# Fitting an antibody to a YozE family protein

A helical tyrosine, met by both antibody chains, distinguishes this site on the YozE family protein from Ruminococcus sp. All structures and binding effects described here are computed, not measured.

Target sequence: MMTTTHKSPGGFYAWMMENYLNAQNRFADLARDMYEDYCFPHEDDYDAIYDYLVYDCGAATACIAVFRECWKMYQEAYAYA

Starting antibody Fv: VH: EVQLVQSGAEVKKPGASVKVSCKASGYTFTKFALYWVRQAPGQGLEWIGEIDPKNGDTNFNEKFKSRATLTVDTSTSTAYLELSSLRSEDTAVYYCARAGGDNYWGQGTLVTVSS VL: DIQMTQSPSSLSASVGDRVTITCKASQNIGSSAAWFQQKPGKAPKGLIRSSSKLLSGVPSRFSGSGSGTDFTLTISSLQPEDFATYYCQQHNIEPYTFGQGTKVEIK

Predicted complex (target, then binder):
Amino acid sequence: MMTTTHKSPGGFYAWMMENYLNAQNRFADLARDMYEDYCFPHEDDYDAIYDYLVYDCGAATACIAVFRECWKMYQEAYAYA
Amino acid sequence: EVQLVQSGAEVKKPGASVKVSCKASGYTFTKFALYWVRQAPGQGLEWIGEIDPKNGDTNFNEKFKSRATLTVDTSTSTAYLELSSLRSEDTAVYYCARAGGDNYWGQGTLVTVSS
Amino acid sequence: DIQMTQSPSSLSASVGDRVTITCKASQNIGSSAAWFQQKPGKAPKGLIRSSSKLLSGVPSRFSGSGSGTDFTLTISSLQPEDFATYYCQQHNIEPYTFGQGTKVEIK
């Protein structure tokens, strides 16, 4: 696929649901946790989600690392080539 | 009410091991990581490592990785820090703390290492 | 490891003074800085998360600011109960290191 400019309509949250909710990997574990957590931020904002995971959830380092990887993949999916 | 209650003070000789317990109550034990932090007398705070009670996964400050073991017993909502090959420099108050912003810490456990 | 360097290491101030403590990270940590207060014989107590967000129950005279590498904790009007040692902490990359501490003494 050629890299072009396009944007996920529902931001990171929707992108995770679309791409990983039904997958079988560690990214899918995060997606399912997000889906089951009514309070998970839907803002397309790295800092808001990071704050939530670290301070509201008290997430272990491995969970935070998975989030960072997912966020990078999300950004790359919508980056200009 | 969230509480973290630690085991009592310990006196150890160099070369021994110590195991400090941290019993959690007032919240779902498996939903928050637990940190261990120490403070030598008159000194600052030093992060030792963390454990995820959900699956037992750990991360350590490399300084402690060869001598520290973190475990949990989910049936008793208790976390443990074991530090082996003790030296006089390990004399400190050891704290457990729940990860997150609401800042729940145990009362601290003084471990004194002296010959 | 990320080093957190606090300034000053100690200070003396009067009740009512404005106190500013700084913390410098050895690399960019975004807004992932926290501040703690510790009184003698007690466990640390959190004050600020995410650089500037005040924790529940913390008096409004405490505030935090900064992003990247430079962070500050401000006490707008020092009270007698604010005599303590203050620590910054980064929560960006493990180990989640603390600054060396700033001791605040009341004259």

That tyrosine is Tyr55. Binder residues carry the label VH or VL, and all others belong to the target. Numbering is sequential along each chain. The template is the best design so far.

## Trial 1: VL His91→Leu

Problem: Can leucine stand in for this CDR-L3 histidine?

Solution: VL His91→Leu is predicted to bind far worse. The histidine rests against Val54 while its backbone hydrogen-bonds to Tyr50. Leucine yields no reliable pose, suggesting that the ring's shape or polarity matters.

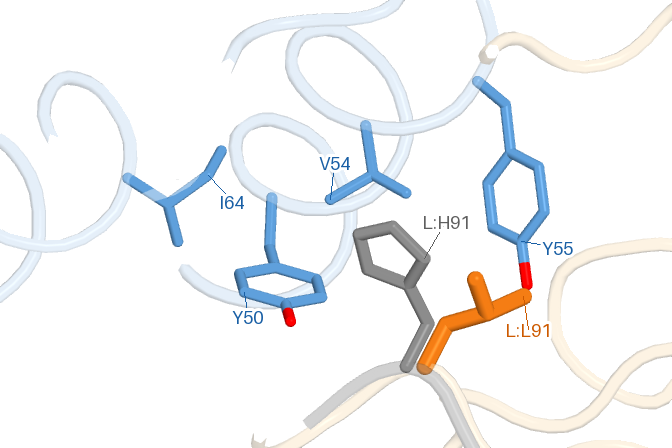
VL His91→Leu near Tyr50, Val54 and Tyr55, with the old side chain gray, the new orange and target residues blue. In every panel, a dashed line is a polar contact in that particular model; the discussion ignores those that don't recur across predictions.

## Trial 2: VL Tyr96→His

Problem: What does a smaller ring do in CDR-L3?

Solution: By the score, VL Tyr96→His is far inferior. Tyrosine hydrogen-bonds to Thr61, a partner that histidine may be too short to reach. The variant's placement is uncertain.

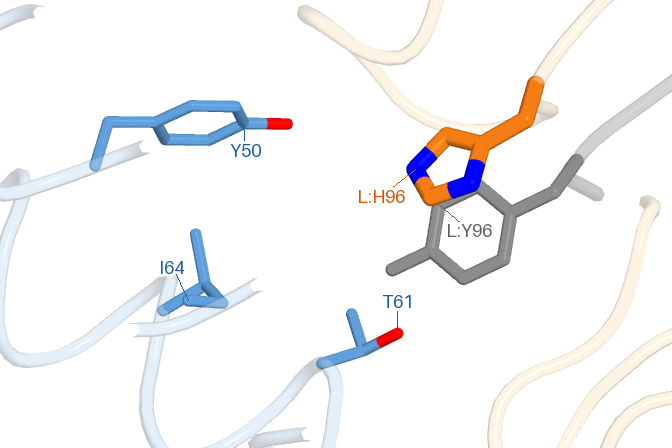
VL Tyr96→His beside Tyr50, Thr61 and Ile64.

## Trial 3: VL His91→Arg

Problem: How does a long, charged side chain fare here?

Solution: Far worse binding is predicted for VL His91→Arg. No dependable pose emerges. Like leucine, arginine probably cannot reproduce histidine's compact fit against Val54.

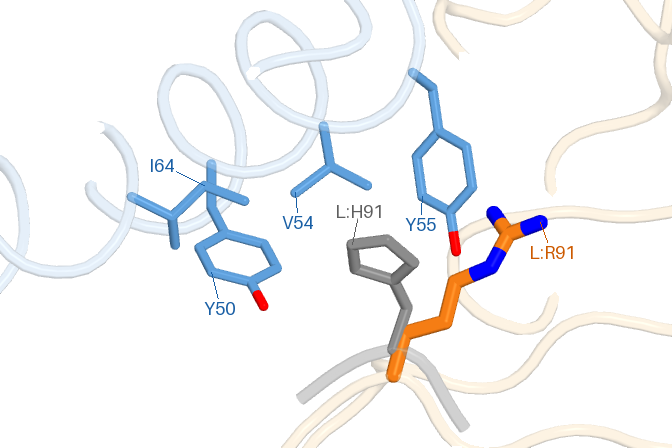
VL His91→Arg, overlaid on the template's pose, near Tyr50, Val54 and Tyr55.

## Trial 4: VL Ser31→Lys

Problem: What follows from a positive charge in CDR-L1?

Solution: VL Ser31→Lys is superior by the score and enters the template. Serine has no stable target contact, whereas lysine grazes Asp47. With so little contact, charge attraction is the likely benefit.

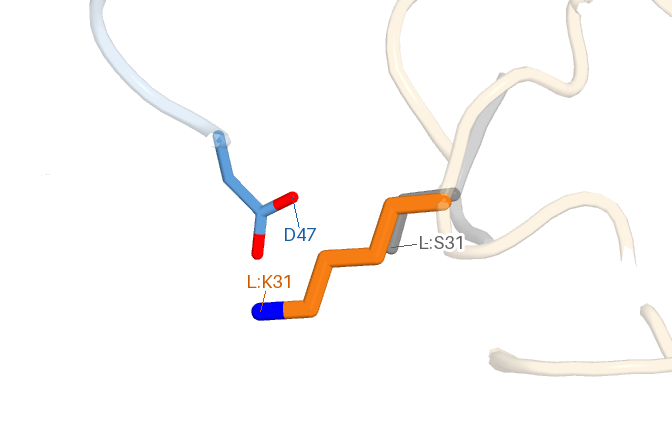
VL Ser31→Lys beside Asp47.

## Trial 5: VH Gly100→Asp

Problem: Does aspartate suit this CDR-H3 position?

Solution: VH Gly100→Asp is predicted to bind far worse. Glycine skims Val54, Tyr55 and Gly58, perhaps leaving no room for a charged side chain. The variant cannot be reliably placed.

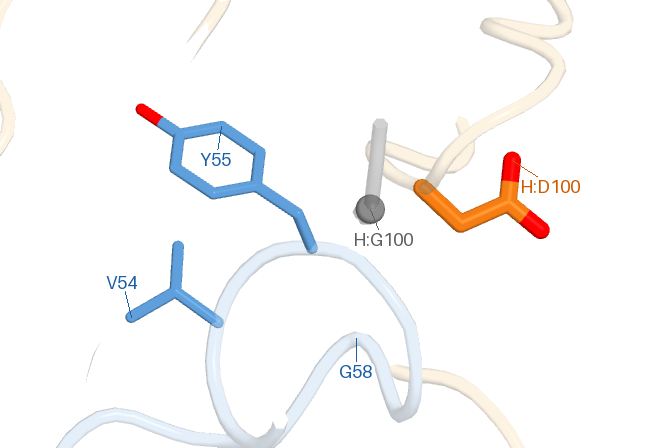
VH Gly100→Asp, overlaid on the template's pose, near Val54, Tyr55 and Gly58.

## Trial 6: VL Ser32→Met / VL Lys53→Asn

Problem: What happens when CDR-L1 gains bulk and CDR-L2 changes charge?

Solution: VL Ser32→Met / VL Lys53→Asn is far inferior by the score. Methionine presses against Tyr50, which serine only brushes, but asparagine gives up lysine's salt bridge to Asp51. That loss may dominate, though neither replacement is tested alone.

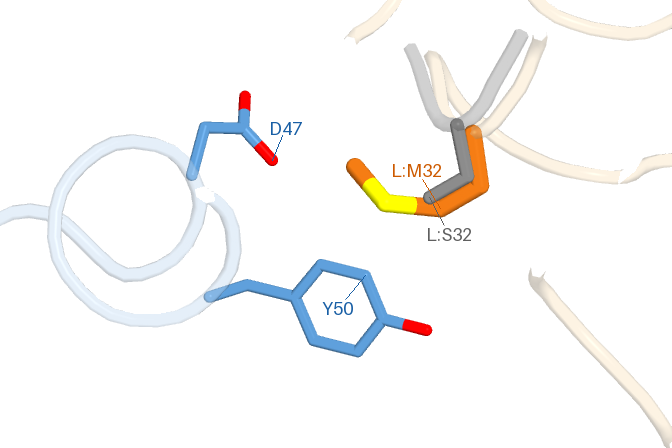
VL Ser32→Met beside Asp47 and Tyr50.

## Trial 7: VH Lys31→Pro / VH Gly101→Asp

Problem: How do proline in CDR-H1 and aspartate in CDR-H3 combine?

Solution: With VH Lys31→Pro / VH Gly101→Asp, predicted binding is far worse. Proline, like lysine, makes only glancing contact. Aspartate keeps the backbone hydrogen bond to Tyr55 but sits near the negative Asp56, and VH Phe32 loses its packing against Gly58. Repulsion plausibly contributes, although proline may too.

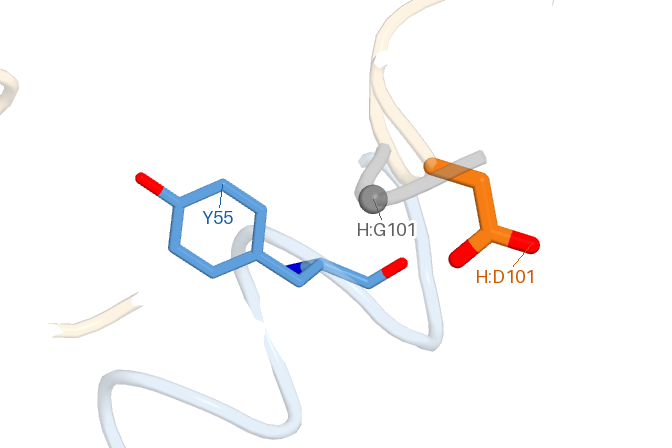
VH Gly101→Asp beside Tyr55.

## Trial 8: VH Gly100→Leu / VL Ser32→Trp

Problem: What do two large hydrophobic side chains bring?

Solution: VH Gly100→Leu / VL Ser32→Trp proves far inferior by the score. Tryptophan lies against Asp47, Tyr50 and Asp51, and VL Lys31 gains a salt bridge to Asp47. However, leucine loses glycine's light contacts, while VH Phe32 and VL Ser50 stop packing against Gly58 and Asp51, respectively. Either bulky residue may shift the fit.

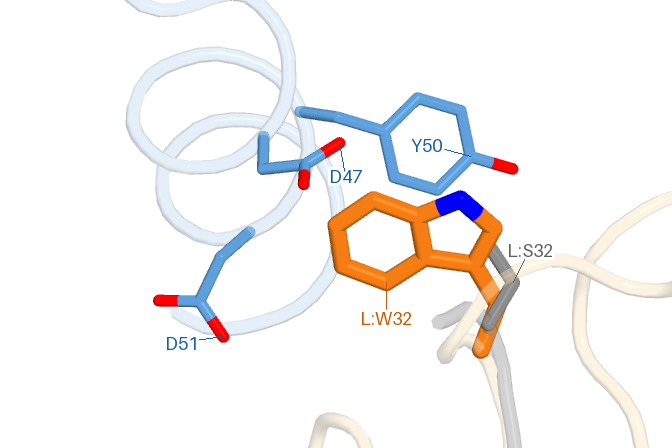
VL Ser32→Trp beside Asp47, Tyr50 and Asp51.

## Trial 9: VH Ala99→Thr

Problem: Can threonine take this alanine's place in CDR-H3?

Solution: VH Ala99→Thr is predicted to bind far worse. Alanine sits against Gly58, while threonine gives no trustworthy pose. Its hydroxyl or its branching beside the backbone may be responsible.

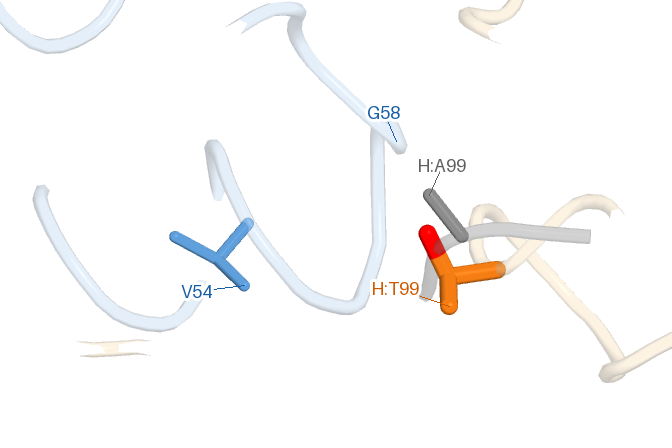
VH Ala99→Thr beside Val54 and Gly58.

## Trial 10: VH Phe32→Met / VL Ala34→Leu

Problem: What comes of a hydrophobic replacement in each chain?

Solution: VH Phe32→Met / VL Ala34→Leu is about level by the score, so the template stands. Methionine preserves phenylalanine's contacts with Cys57 and Gly58, and leucine meets Tyr55 more fully than alanine does. The added packing brings no evident net gain.

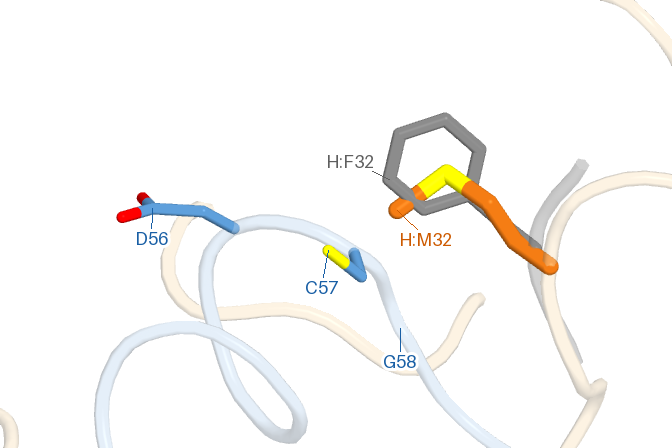
VH Phe32→Met beside Asp56, Cys57 and Gly58.

## Trial 11: VL Gly30→Arg

Problem: How does arginine fare next to VL Lys31?

Solution: Predicted to bind better, VL Gly30→Arg joins the template. Glycine has no lasting contact, but arginine leans on Tyr46 and forms a salt bridge with Asp47. VL Lys31 also settles against Asp47, and the VL Asn92 backbone hydrogen-bonds to Tyr50. Long, positive side chains seem to suit this aromatic, acidic patch.

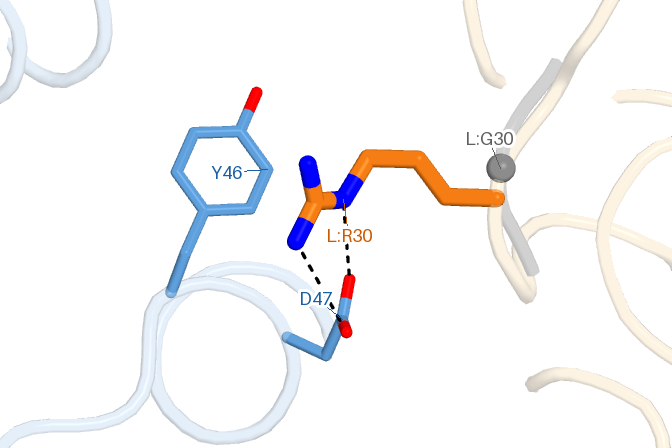
VL Gly30→Arg beside Tyr46 and Asp47.

## Trial 12: VH Glu50→Asp / VH Ala99→Leu

Problem: What results from a shorter CDR-H2 acid and a larger CDR-H3 residue?

Solution: VH Glu50→Asp / VH Ala99→Leu is superior by the score, and both are carried forward. Aspartate retains the hydrogen bonds to Thr61, while leucine trades packing against Gly58 for faint contact with Val54 and Tyr55. VL Glu94 gains contact with Thr61 and a salt bridge to Arg68. These may outweigh the lost links from VH Phe32 to Gly58 and from the VL Asn92 backbone to Arg68. Neither replacement can be credited alone.

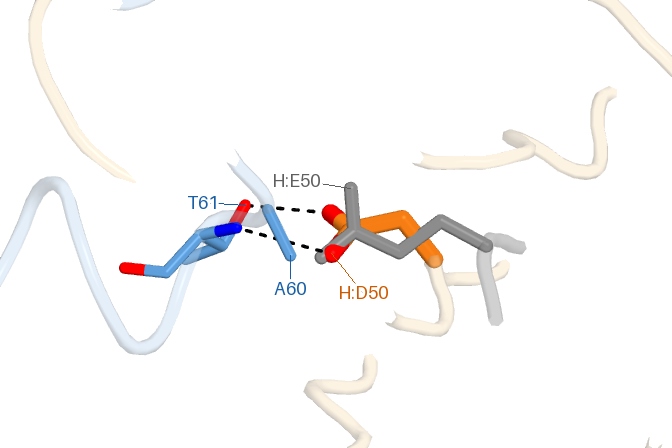
VH Glu50→Asp beside Ala60 and Thr61.

## Trial 13: VH Asn59→Tyr / VL Arg49→Asp

Problem: How does a CDR-H2 ring combine with a framework charge reversal?

Solution: Far worse binding is predicted for VH Asn59→Tyr / VL Arg49→Asp. In the template, asparagine contacts Thr61, and arginine lies against Tyr55 with salt bridges to Asp51 and Asp56. An acid there probably repels both aspartates, but the pose is uncertain and tyrosine's share unknown.

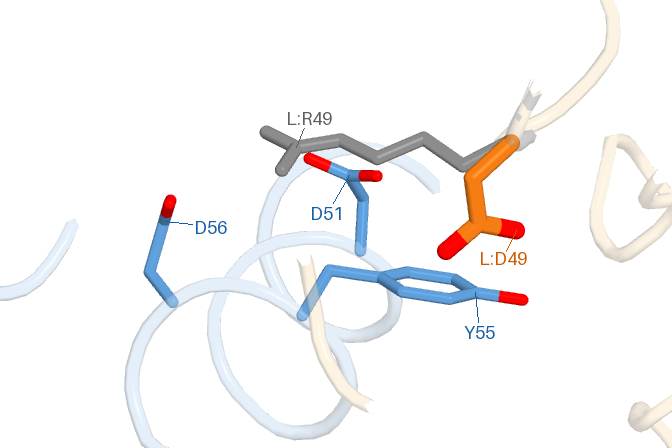
VL Arg49→Asp, overlaid on the template's pose, near Asp51, Tyr55 and Asp56.

## Trial 14: VL Glu94→Asp

Problem: What does shortening this CDR-L3 acid do?

Solution: By the score, VL Glu94→Asp is far inferior. Aspartate scarcely reaches Thr61 and Arg68, and the salt bridge disappears. Other contacts rearrange: VH Asn59 gains a hydrogen bond to Thr61 as VL Tyr96 loses one. Length appears to matter alongside charge.

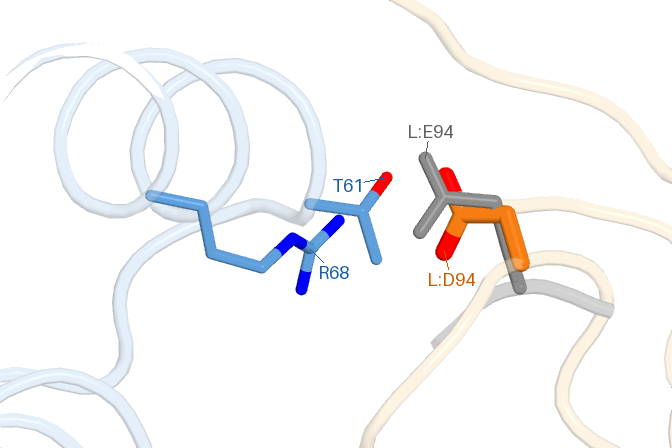
VL Glu94→Asp beside Thr61 and Arg68.

## Trial 15: VL Pro95→Thr

Problem: What if the neighbouring proline becomes threonine?

Solution: VL Pro95→Thr is predicted to bind far worse. Neither residue steadily contacts the target, so the effect is presumably indirect, through loop shape. VL Arg30 and VL Lys31 lose packing against Asp47, as does VL Glu94 against Thr61, although VH Tyr35 and VH Asn59 gain contacts.

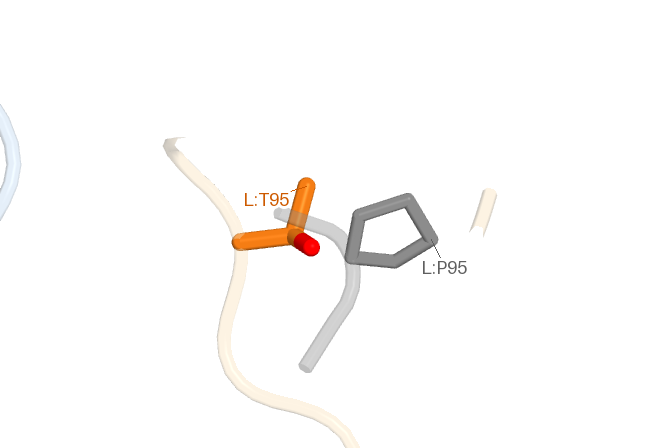
VL Pro95→Thr, with no target residue near enough to draw.

## The resulting design

The best design comes from trial 12 and is predicted to bind far better than the start. It carries VH Glu50→Asp / VH Ala99→Leu / VL Gly30→Arg / VL Ser31→Lys.

Final sequence: VH: EVQLVQSGAEVKKPGASVKVSCKASGYTFTKFALYWVRQAPGQGLEWIGDIDPKNGDTNFNEKFKSRATLTVDTSTSTAYLELSSLRSEDTAVYYCARLGGDNYWGQGTLVTVSS VL: DIQMTQSPSSLSASVGDRVTITCKASQNIRKSAAWFQQKPGKAPKGLIRSSSKLLSGVPSRFSGSGSGTDFTLTISSLQPEDFATYYCQQHNIEPYTFGQGTKVEIK

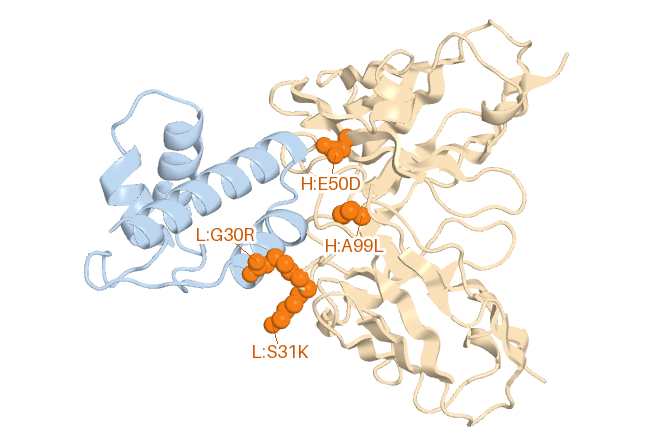
The final complex, with the target pale blue, the binder pale orange and replaced side chains as orange spheres.

## What this target wants

The predictions favor long, positive side chains facing the target's acids: VL Arg30 and VL Lys31 at Asp47, VL Lys53 at Asp51, and VL Arg49 at Asp51 and Asp56. Around Thr61, they favor hydrogen bonds from VH Asp50 and VL Tyr96, with VL Glu94 long enough to reach Arg68. VL His91 fits against Val54, while the backbones of VH Ala33 and VH Gly101 hold Gly58 and Tyr55, respectively.

They disfavor replacing VL His91, VL Pro95 or VH Gly100, shortening VL Glu94 or VL Tyr96, and threonine at VH position 99, where leucine is accepted alongside VH Asp50. Paired replacements also caution against acids near Asp51 or Asp56 and bulk at VL position 32. Extra packing alone does not ensure better predicted binding.